Designing a nanobody against a PC4 domain protein

The target is a transcriptional coactivator p15 (PC4) C-terminal domain-containing protein from Desulfarculaceae: MATDYDELTIHYEEDGEVVVEELDKVILQKGTWTSVLYRYRQIDRKTGEMGPPKAALRRYQKTHGMYRKRDSINLSEKSAALLVEKLNQWFELG

The starting binder is a 119-residue nanobody: QLQLVESGGGLVQPGGSLRLSCEASGFTFSKKTMYWYRQAPGKQRELVAFIYSGGRTNYADSVKGRFTISRDNAKNTVYLQMNSLRPEDTAIYYCVTIVSEEGDNFLYWGKGTPVTVSS

Here is the predicted structure of the unmutated complex.
């Protein structure tokens, strides 16, 4: 179990082969409830190569000094574009 | 107890070379993907390279052609050969592996070995 933000990852492997490759990680909210935005690639079973970069939002709860994954939302490029557009509008972000 | 101990860092001039080593214990090394990460001053940690249990390798674009990751399963050791070093390669370099527990994956970090590339 992870005890530090640096230990959190979206990396995933099966039998020594990487299935999900973490490209970037941003801690959006620290604390007992921790939100992390990941940029990652996933193996494309049809081609045997890594697919295009994707994004995921995960939420963890720290209990007894350890982070436990509670939620994970994968964002397509289309969903991410709409999310950014609406958040810019709602919060009047530059 | 799981341990990752890096060595081989130091001060080097641009264009120089260094070879980093990471000695692992407390797990079945031959079955694990091993990673090198680095953290430059004021920046987040970033992936540099990894090597699968079967020996296939992957590199960040910024180091392709200059860095080579390798492993010696008999010695439980992963290496990073760094050639044609640039000031931008200045960072603490970390040996890393994935620890899996109850369906969750975590990065386990070594203590790091500092590399400084300066003229």
């Amino acid at each position: 179990m992870a005890t530090d933000y640096d230990e959190l990852t979206i990396h995933y492997e099966e039998d020594g082969e990487v299935v999900v490759e973490e490209l970037d990680k941003v801690i959006l909210q620290k604390g007992t409830w921790t939100s992390v935005l990941y940029r990652y690639r996933q193996i494309d079973r049809k081609t045997g190569e890594m697919g295009p970069p994707k994004a995921a939002l995960r939420r963890y709860q720290k209990t007894h000094g350890m982070y436990r994954k509670r939620d994970s939302i994968n964002l397509s490029e289309k969903s991410a574009a709409l999310l950014v557009e609406k958040l810019n509008q709602w919060f009047e972000l530059g | 107890q799981l341990q990752l101990v890096e060595s081989g860092g130091g001060l080097v001039q641009p264009g120089g070379s260094l070879r980093l080593s990471c000695e692992a214990s407390g797990f079945t090394f031959s079955k694990k993907t091993m990673y090198w990460y680095r953290q430059a001053p004021g920046k987040q940690r970033e992936l540099v390279a990894f090597i699968y249990s079967g020996g296939r390798t992957n590199y960040a674009d910024s180091v392709k052609g200059r860095f080579t990751i390798s492993r010696d399963n008999a010695k439980n050791t992963v290496y990073l050969q760094m050639n044609s070093l640039r000031p931008e390669d200045t960072a603490i370099y970390y040996c890393v592996t994935i620890v899996s527990e109850e369906g969750d994956n975590f990065l386990y970090w070594g203590k790091g070995t500092p590399v400084t590339v300066s003229s």

The site covers much of the acidic stretch from target Asp6 to Glu22, along with Lys25, Arg41 and the strand from Met66 to Lys69. Residues are numbered sequentially along each chain, not by an antibody scheme, and every mutation is in the binder. All structures and binding outcomes here are computed, and none has been checked by experiment.

1. Q: What happens with glutamate in place of Thr33 in CDR1 and valine in place of Leu107 in CDR3? A: Predicted binding is reduced, and the starting sequence remains the working design. Neither version docks reliably, so contacts cannot explain the difference.

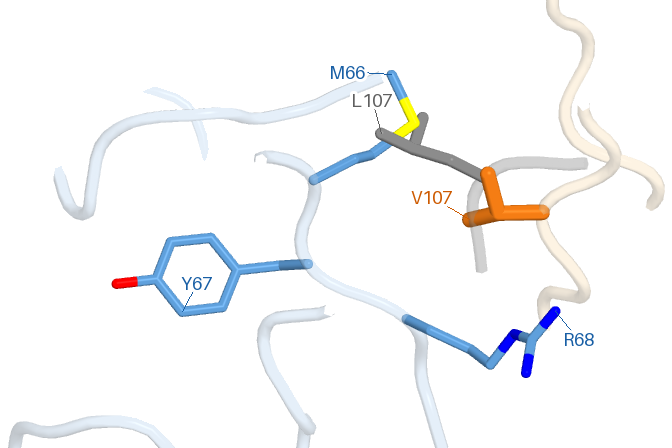
Valine (orange) in place of Leu107 (gray) is shown with target Met66, Tyr67 and Arg68 (blue), the old binder overlaid on the new pose. These views use one predicted model apiece and draw its polar contacts as dashes; the text counts only contacts that most of the models share.

2. Q: What about lysine in place of Thr33 and tyrosine in place of Leu107? A: Predicted affinity falls, and the pair is dropped. The pose is still uncertain. Neither charge at binder position 33 has brought a gain, though each comes with a second mutation.

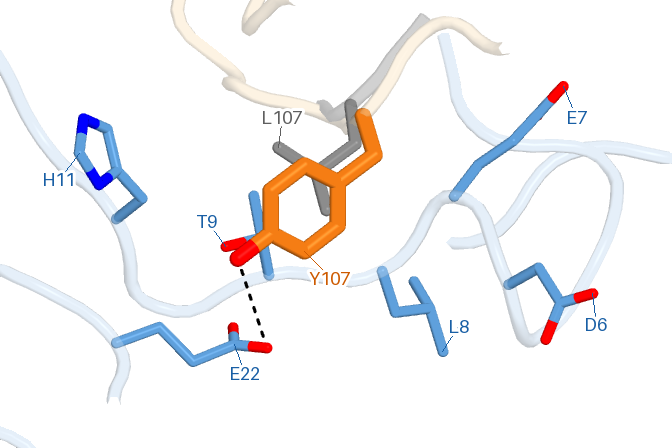
Tyrosine in place of Leu107 appears with target Glu7, Thr9 and Glu22.

3. Q: How does the binder fare with arginine in place of Asn58 in CDR2 and histidine in place of Leu107? A: It is predicted to bind more weakly, again with no dependable pose to interpret. The starting sequence stays.

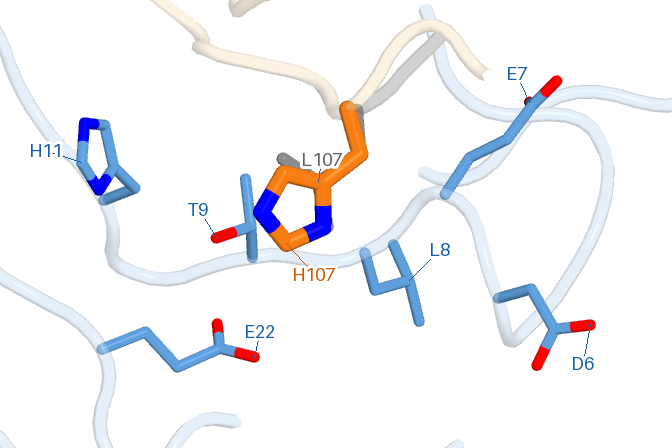
Histidine in place of Leu107 is drawn with target Glu7, Thr9 and His11.

4. Q: What follows from leucine in place of Ile98 and proline in place of Glu101, both in CDR3? A: Predicted binding is improved, and this becomes the working design. A credible pose emerges, with binder Leu98 against target His11 and Glu13. Binder Pro101 makes no consistent contact, but it may stiffen the loop, and it removes a negative charge from a binder facing an acidic site. Either mutation could be responsible.

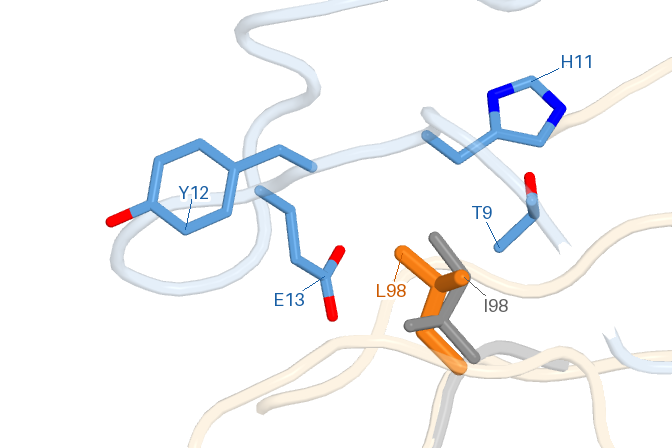
Leucine in place of Ile98 is shown with target His11, Tyr12 and Glu13.

5. Q: What is the effect of asparagine in place of Lys32 in CDR1 and lysine in place of Tyr52 in CDR2? A: Predicted affinity falls sharply, and neither is kept. In the working design, Lys32 forms a salt bridge with target Glu13, and Tyr52 rests on target Glu17 and Val18. The variant has no reliable pose, plausibly because it gives up both the charge pair and the ring's packing.

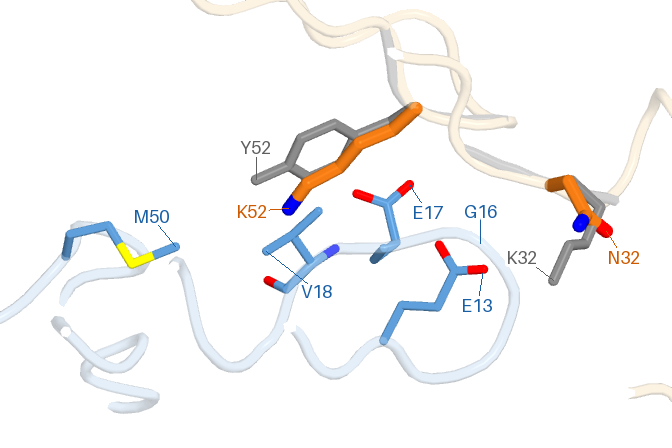
Lysine in place of Tyr52 and asparagine in place of Lys32 are overlaid on the earlier pose with target Glu13, Glu17 and Val18.

6. Q: How does CDR3 respond to tryptophan in place of Asp104 and phenylalanine in place of Asn105? A: Predicted affinity decreases, so the working design stands. The tryptophan lies against target Lys69, which the aspartate only grazes. The phenylalanine touches target Tyr12 and Glu13 but lacks the asparagine's hydrogen bond to the target His11 backbone. Binder Lys32 also loses its salt bridge, and binder Thr33 and Ser53 their bonds to target Gly16, suggesting that the added bulk shifts the other loops.

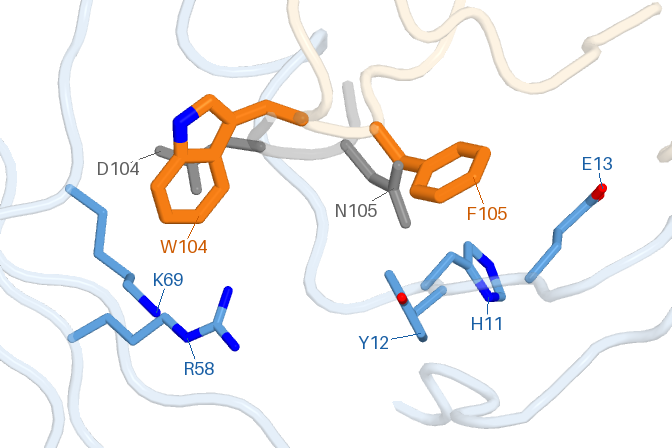
Phenylalanine in place of Asn105 and tryptophan in place of Asp104 appear with target His11, Tyr12 and Lys69.

7. Q: What comes of aspartate in place of Ser53 in CDR2 and isoleucine in place of Leu107? A: Predicted binding is greatly reduced, and both are discarded. The original residues make backbone-to-backbone hydrogen bonds, the serine with target Gly16 and the leucine with target Glu7, whereas the variant cannot be placed with confidence. Aspartate may be repelled by the acidic surface, or isoleucine's branch near the backbone may disturb the fit.

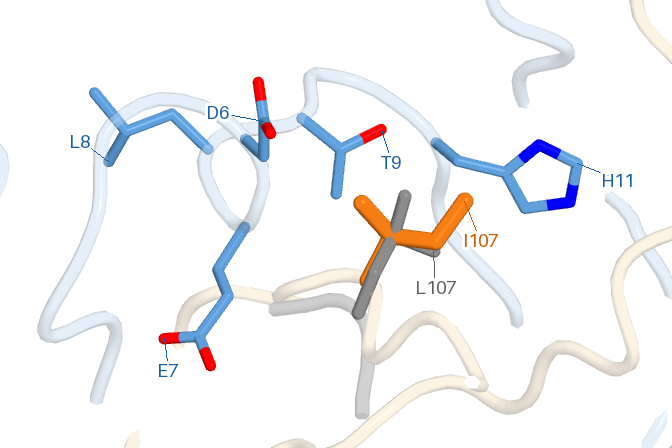
Isoleucine in place of Leu107 is drawn with target Glu7, Leu8 and Thr9.

8. Q: And leucine in place of Ser53, with methionine in place of Phe106 in CDR3? A: This variant is predicted to bind more weakly and is set aside. The leucine still touches target Gly16 but without the backbone bond, while the methionine trades target Leu8 for Met1. Binder Tyr52 gains a hydrogen bond to target Glu21. That apparently cannot offset the binder's other losses: the Lys32 salt bridge, the Thr33 bond to target Gly16 and the Phe50 contact with target Val18.

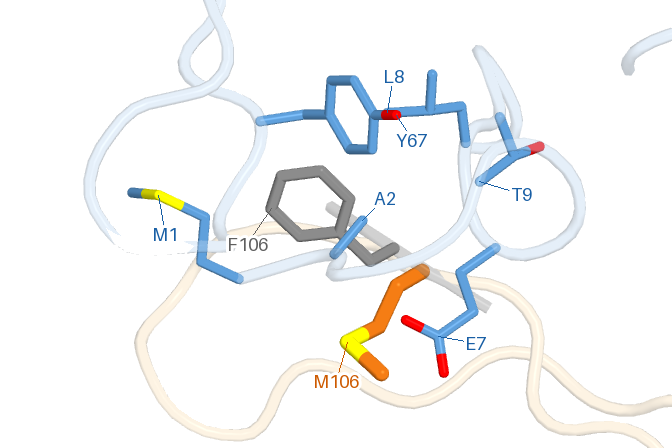
Methionine in place of Phe106 is shown with target Met1, Glu7 and Leu8.

9. Q: What happens with valine in place of Thr33, methionine in place of Tyr52 and tryptophan in place of Phe106? A: Predicted affinity rises sharply, and all three enter the working design. Valine gives up threonine's hydrogen bonds but fits against target Glu13, Gly16, Glu17 and Val18. Methionine keeps tyrosine's contacts with target Glu17 and Val18, and tryptophan holds target Glu7 while exchanging Leu8 for Met1 and Ala2. Despite its charge, the patch around target Val18 may suit nonpolar side chains, since glutamates also offer carbon stems to lean on.

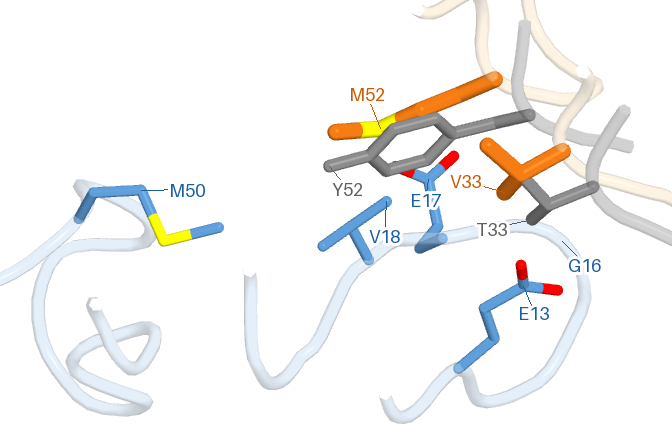
Valine in place of Thr33 and methionine in place of Tyr52 appear with target Glu13, Gly16, Glu17 and Val18.

10. Q: What about histidine in place of Val33, tyrosine in place of Leu98 and arginine in place of Leu107? A: Predicted affinity decreases steeply, and none is retained. The arginine adds a salt bridge to target Glu22 and a hydrogen bond to target Thr9, but approaches the like-charged target Lys25. The histidine bonds to target Gly16 yet leaves Glu17 and Val18, and the tyrosine slips off target Tyr12 and Glu13. Binder Tyr37, Arg45 and Phe50 lose contacts too, so the new polar bonds seem to come at the cost of overall fit.

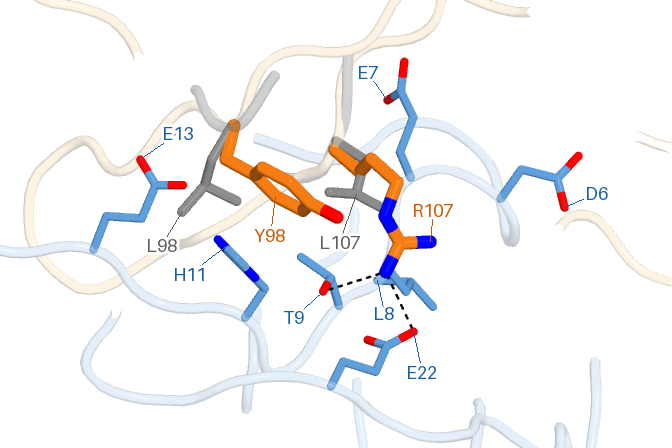
Arginine in place of Leu107 and tyrosine in place of Leu98 are drawn with target Thr9, His11 and Glu22.

11. Q: What does a return to threonine in place of Val33 and tyrosine in place of Met52 do? A: The variant is predicted to bind far more weakly, so valine and methionine stay. Hydrogen bonds form with target Glu13 and Glu21, but both positions stop packing against target Glu17, and binder Ser53 lets go of target Gly16. Since binder Trp106 is still present, the valine and methionine pair evidently matters, although their separate shares are unknown.

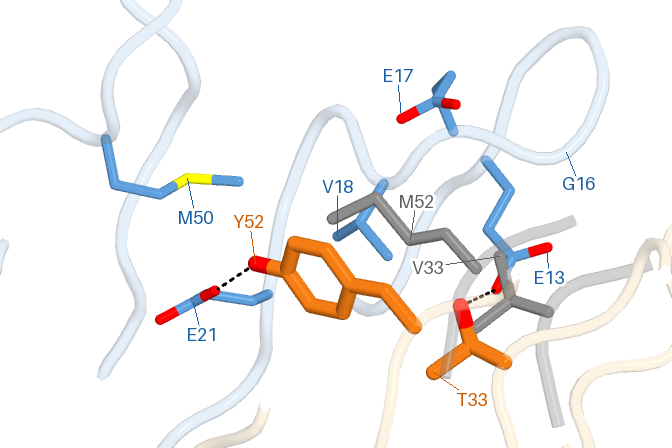
Threonine in place of Val33 and tyrosine in place of Met52 are shown with target Glu13, Val18 and Glu21.

12. Q: What results from glutamate in place of Arg56 in CDR2 and tyrosine in place of Trp106? A: Predicted affinity increases, and both are carried forward. The glutamate gives up arginine's salt bridge with target Glu17 and finds no lasting partner. The tyrosine leaves target Met1 and Ala2 to sit among Glu7, Leu8, Met66 and Tyr67, hydrogen bonding to the backbone of the last. This may draw CDR3 toward that strand: binder Pro101 now touches target Met66, binder Glu102 pairs with target Arg68, and binder Asp104 bonds to the target Lys69 backbone.

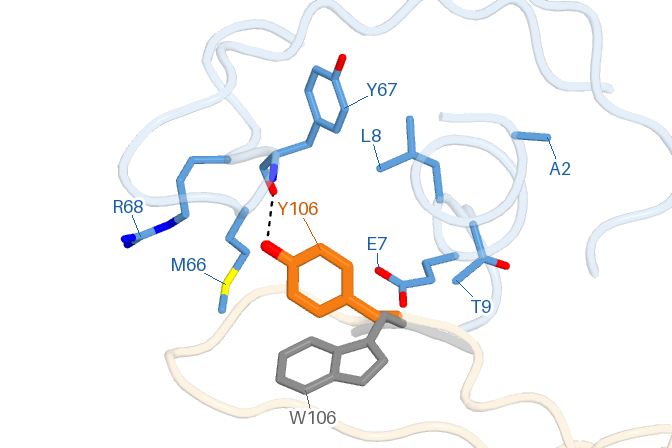
Tyrosine in place of Trp106 appears with target Leu8, Met66 and Tyr67.

13. Q: How does the binder fare with histidine in place of Lys32, threonine in place of Leu98 and lysine in place of Leu107? A: Predicted binding is much reduced, and the working design is unchanged. No trustworthy pose remains. Likely costs include the salt bridge to target Glu13 and the leucines' packing along target Glu7, Thr9 and His11 to Glu13, but these cannot be separated.

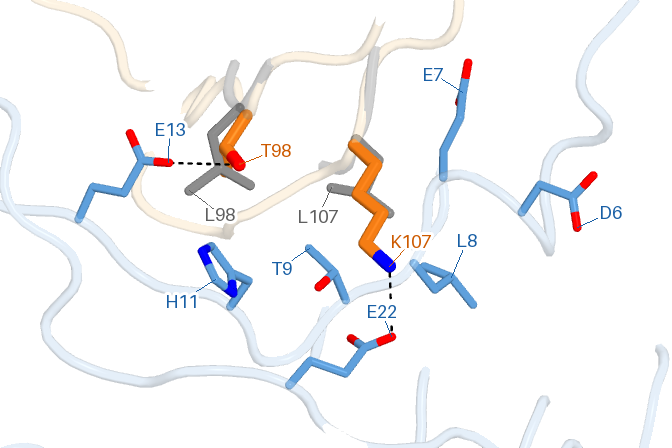
Lysine in place of Leu107 and threonine in place of Leu98 are drawn with target Glu7, Thr9 and His11.

14. Q: What about lysine in place of Met52 and phenylalanine in place of Tyr106? A: Predicted affinity falls a long way, and both are rejected. The lysine forms a salt bridge with target Glu17, while binder Val33 loses touch with that residue. The phenylalanine keeps target Glu7 and Leu8 but loses Met66 and Tyr67, suggesting that tyrosine's hydroxyl ties the ring to that strand.

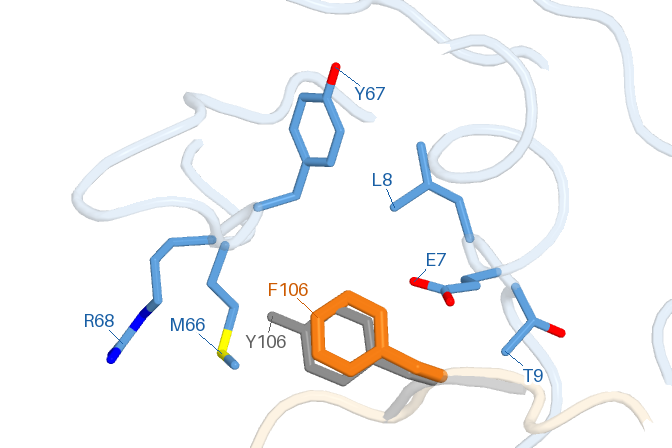
Phenylalanine in place of Tyr106 is shown with target Leu8, Met66 and Tyr67.

15. Q: What follows from threonine in place of Val33, leucine in place of Glu102 and tryptophan in place of Tyr106? A: Predicted affinity decreases greatly, so none is adopted. Threonine again trades packing for hydrogen bonds, and leucine cannot keep the salt bridge to target Arg68. Tryptophan touches target Tyr67 without bonding to its backbone. Binder Pro101 and Asp104 also lose contacts, consistent with CDR3 loosening from this strand.

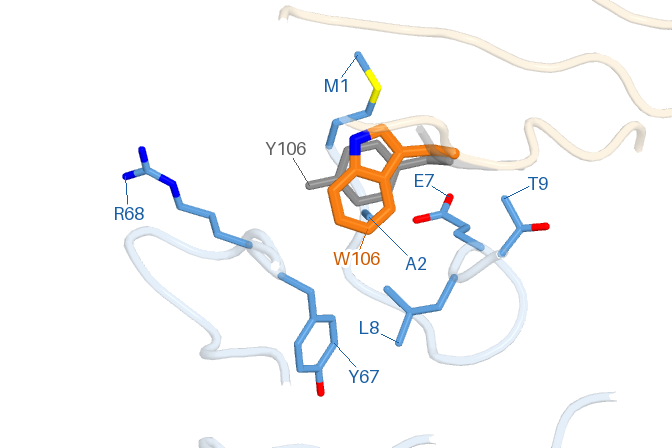
Tryptophan in place of Tyr106 appears with target Met1, Ala2, Leu8 and Tyr67.

16. Q: What is the effect of aspartate in place of Lys32 and tyrosine in place of Leu107? A: The variant is predicted to bind much more weakly and is dropped. Its pose is uncertain, but a negative charge where lysine pairs with target Glu13 could turn attraction into repulsion. The ring may also fit target Glu7 and Thr9 less well than leucine.

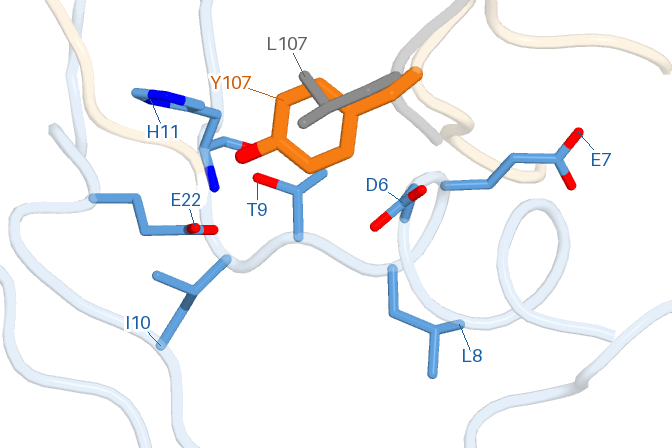
Tyrosine in place of Leu107 is overlaid on the earlier pose with target Glu7, Thr9 and Glu22.

17. Q: What comes of phenylalanine in place of Tyr35 in CDR1 and tyrosine in place of Leu98? A: Predicted binding is sharply reduced, and the working design holds. Both original residues lie against target His11, and the variant has no settled pose. A larger ring at binder position 98 may crowd this spot, though the missing hydroxyl at 35 could also matter.

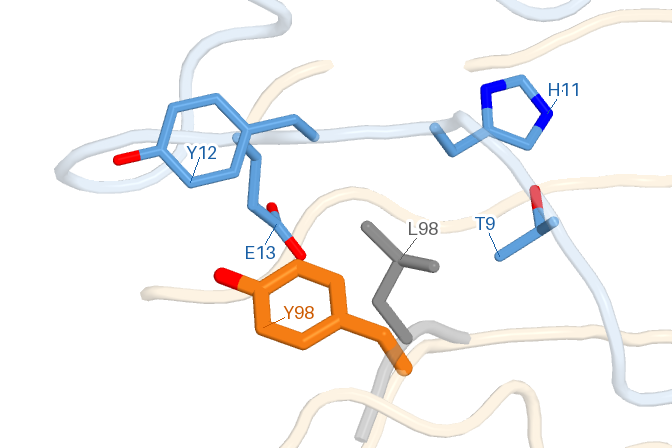
Tyrosine in place of Leu98 is overlaid on the earlier pose with target His11, Tyr12 and Glu13.

The best design overall is variant 12, predicted to bind far more tightly than the start: QLQLVESGGGLVQPGGSLRLSCEASGFTFSKKVMYWYRQAPGKQRELVAFIMSGGETNYADSVKGRFTISRDNAKNTVYLQMNSLRPEDTAIYYCVTLVSPEGDNYLYWGKGTPVTVSS

It carries Val33, Met52, Glu56, Leu98, Pro101 and Tyr106, and its interface is modelled with confidence.

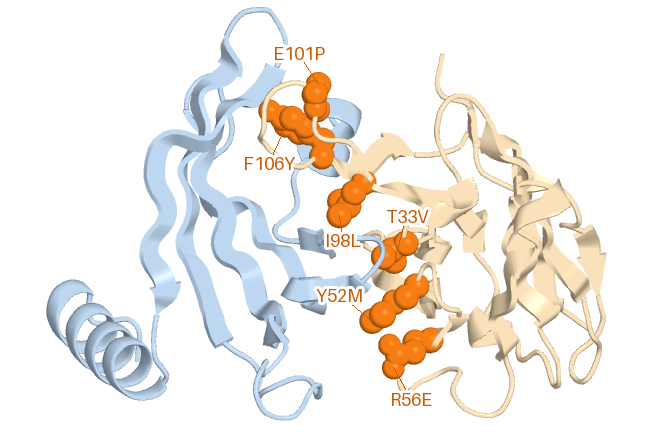
The whole complex shows the target in pale blue and the binder in pale orange, with side chains that differ from the start as orange spheres.

The predictions favor a binder that covers target Glu13 to Val18 with close nonpolar packing, supplied by Val33, Phe50 and Met52. Beside them, binder Lys32 offers a positive charge to target Glu13, and the small binder Ser53 bonds to target Gly16. They also favor leucines at binder positions 98 and 107, along target Glu7 to Glu13. Binder Tyr35, Tyr37 and Asn105 hold target His11, while binder Arg45 and Trp109 hold target Asp6. Toward target Met66 to Lys69, the preferred binder has Tyr106, a ring that can also hydrogen bond, supported by Pro101 and the acidic Glu102 and Asp104.

The predictions disfavor variants that remove the binder's positive charge at 32, put polar side chains at 33 and 52, enlarge 53, add rings at 98, 104 and 105, or replace Leu107. Because the mutations come in groups, each of these is an inference. An extra salt bridge or hydrogen bond is not expected to help if it costs the packing around it.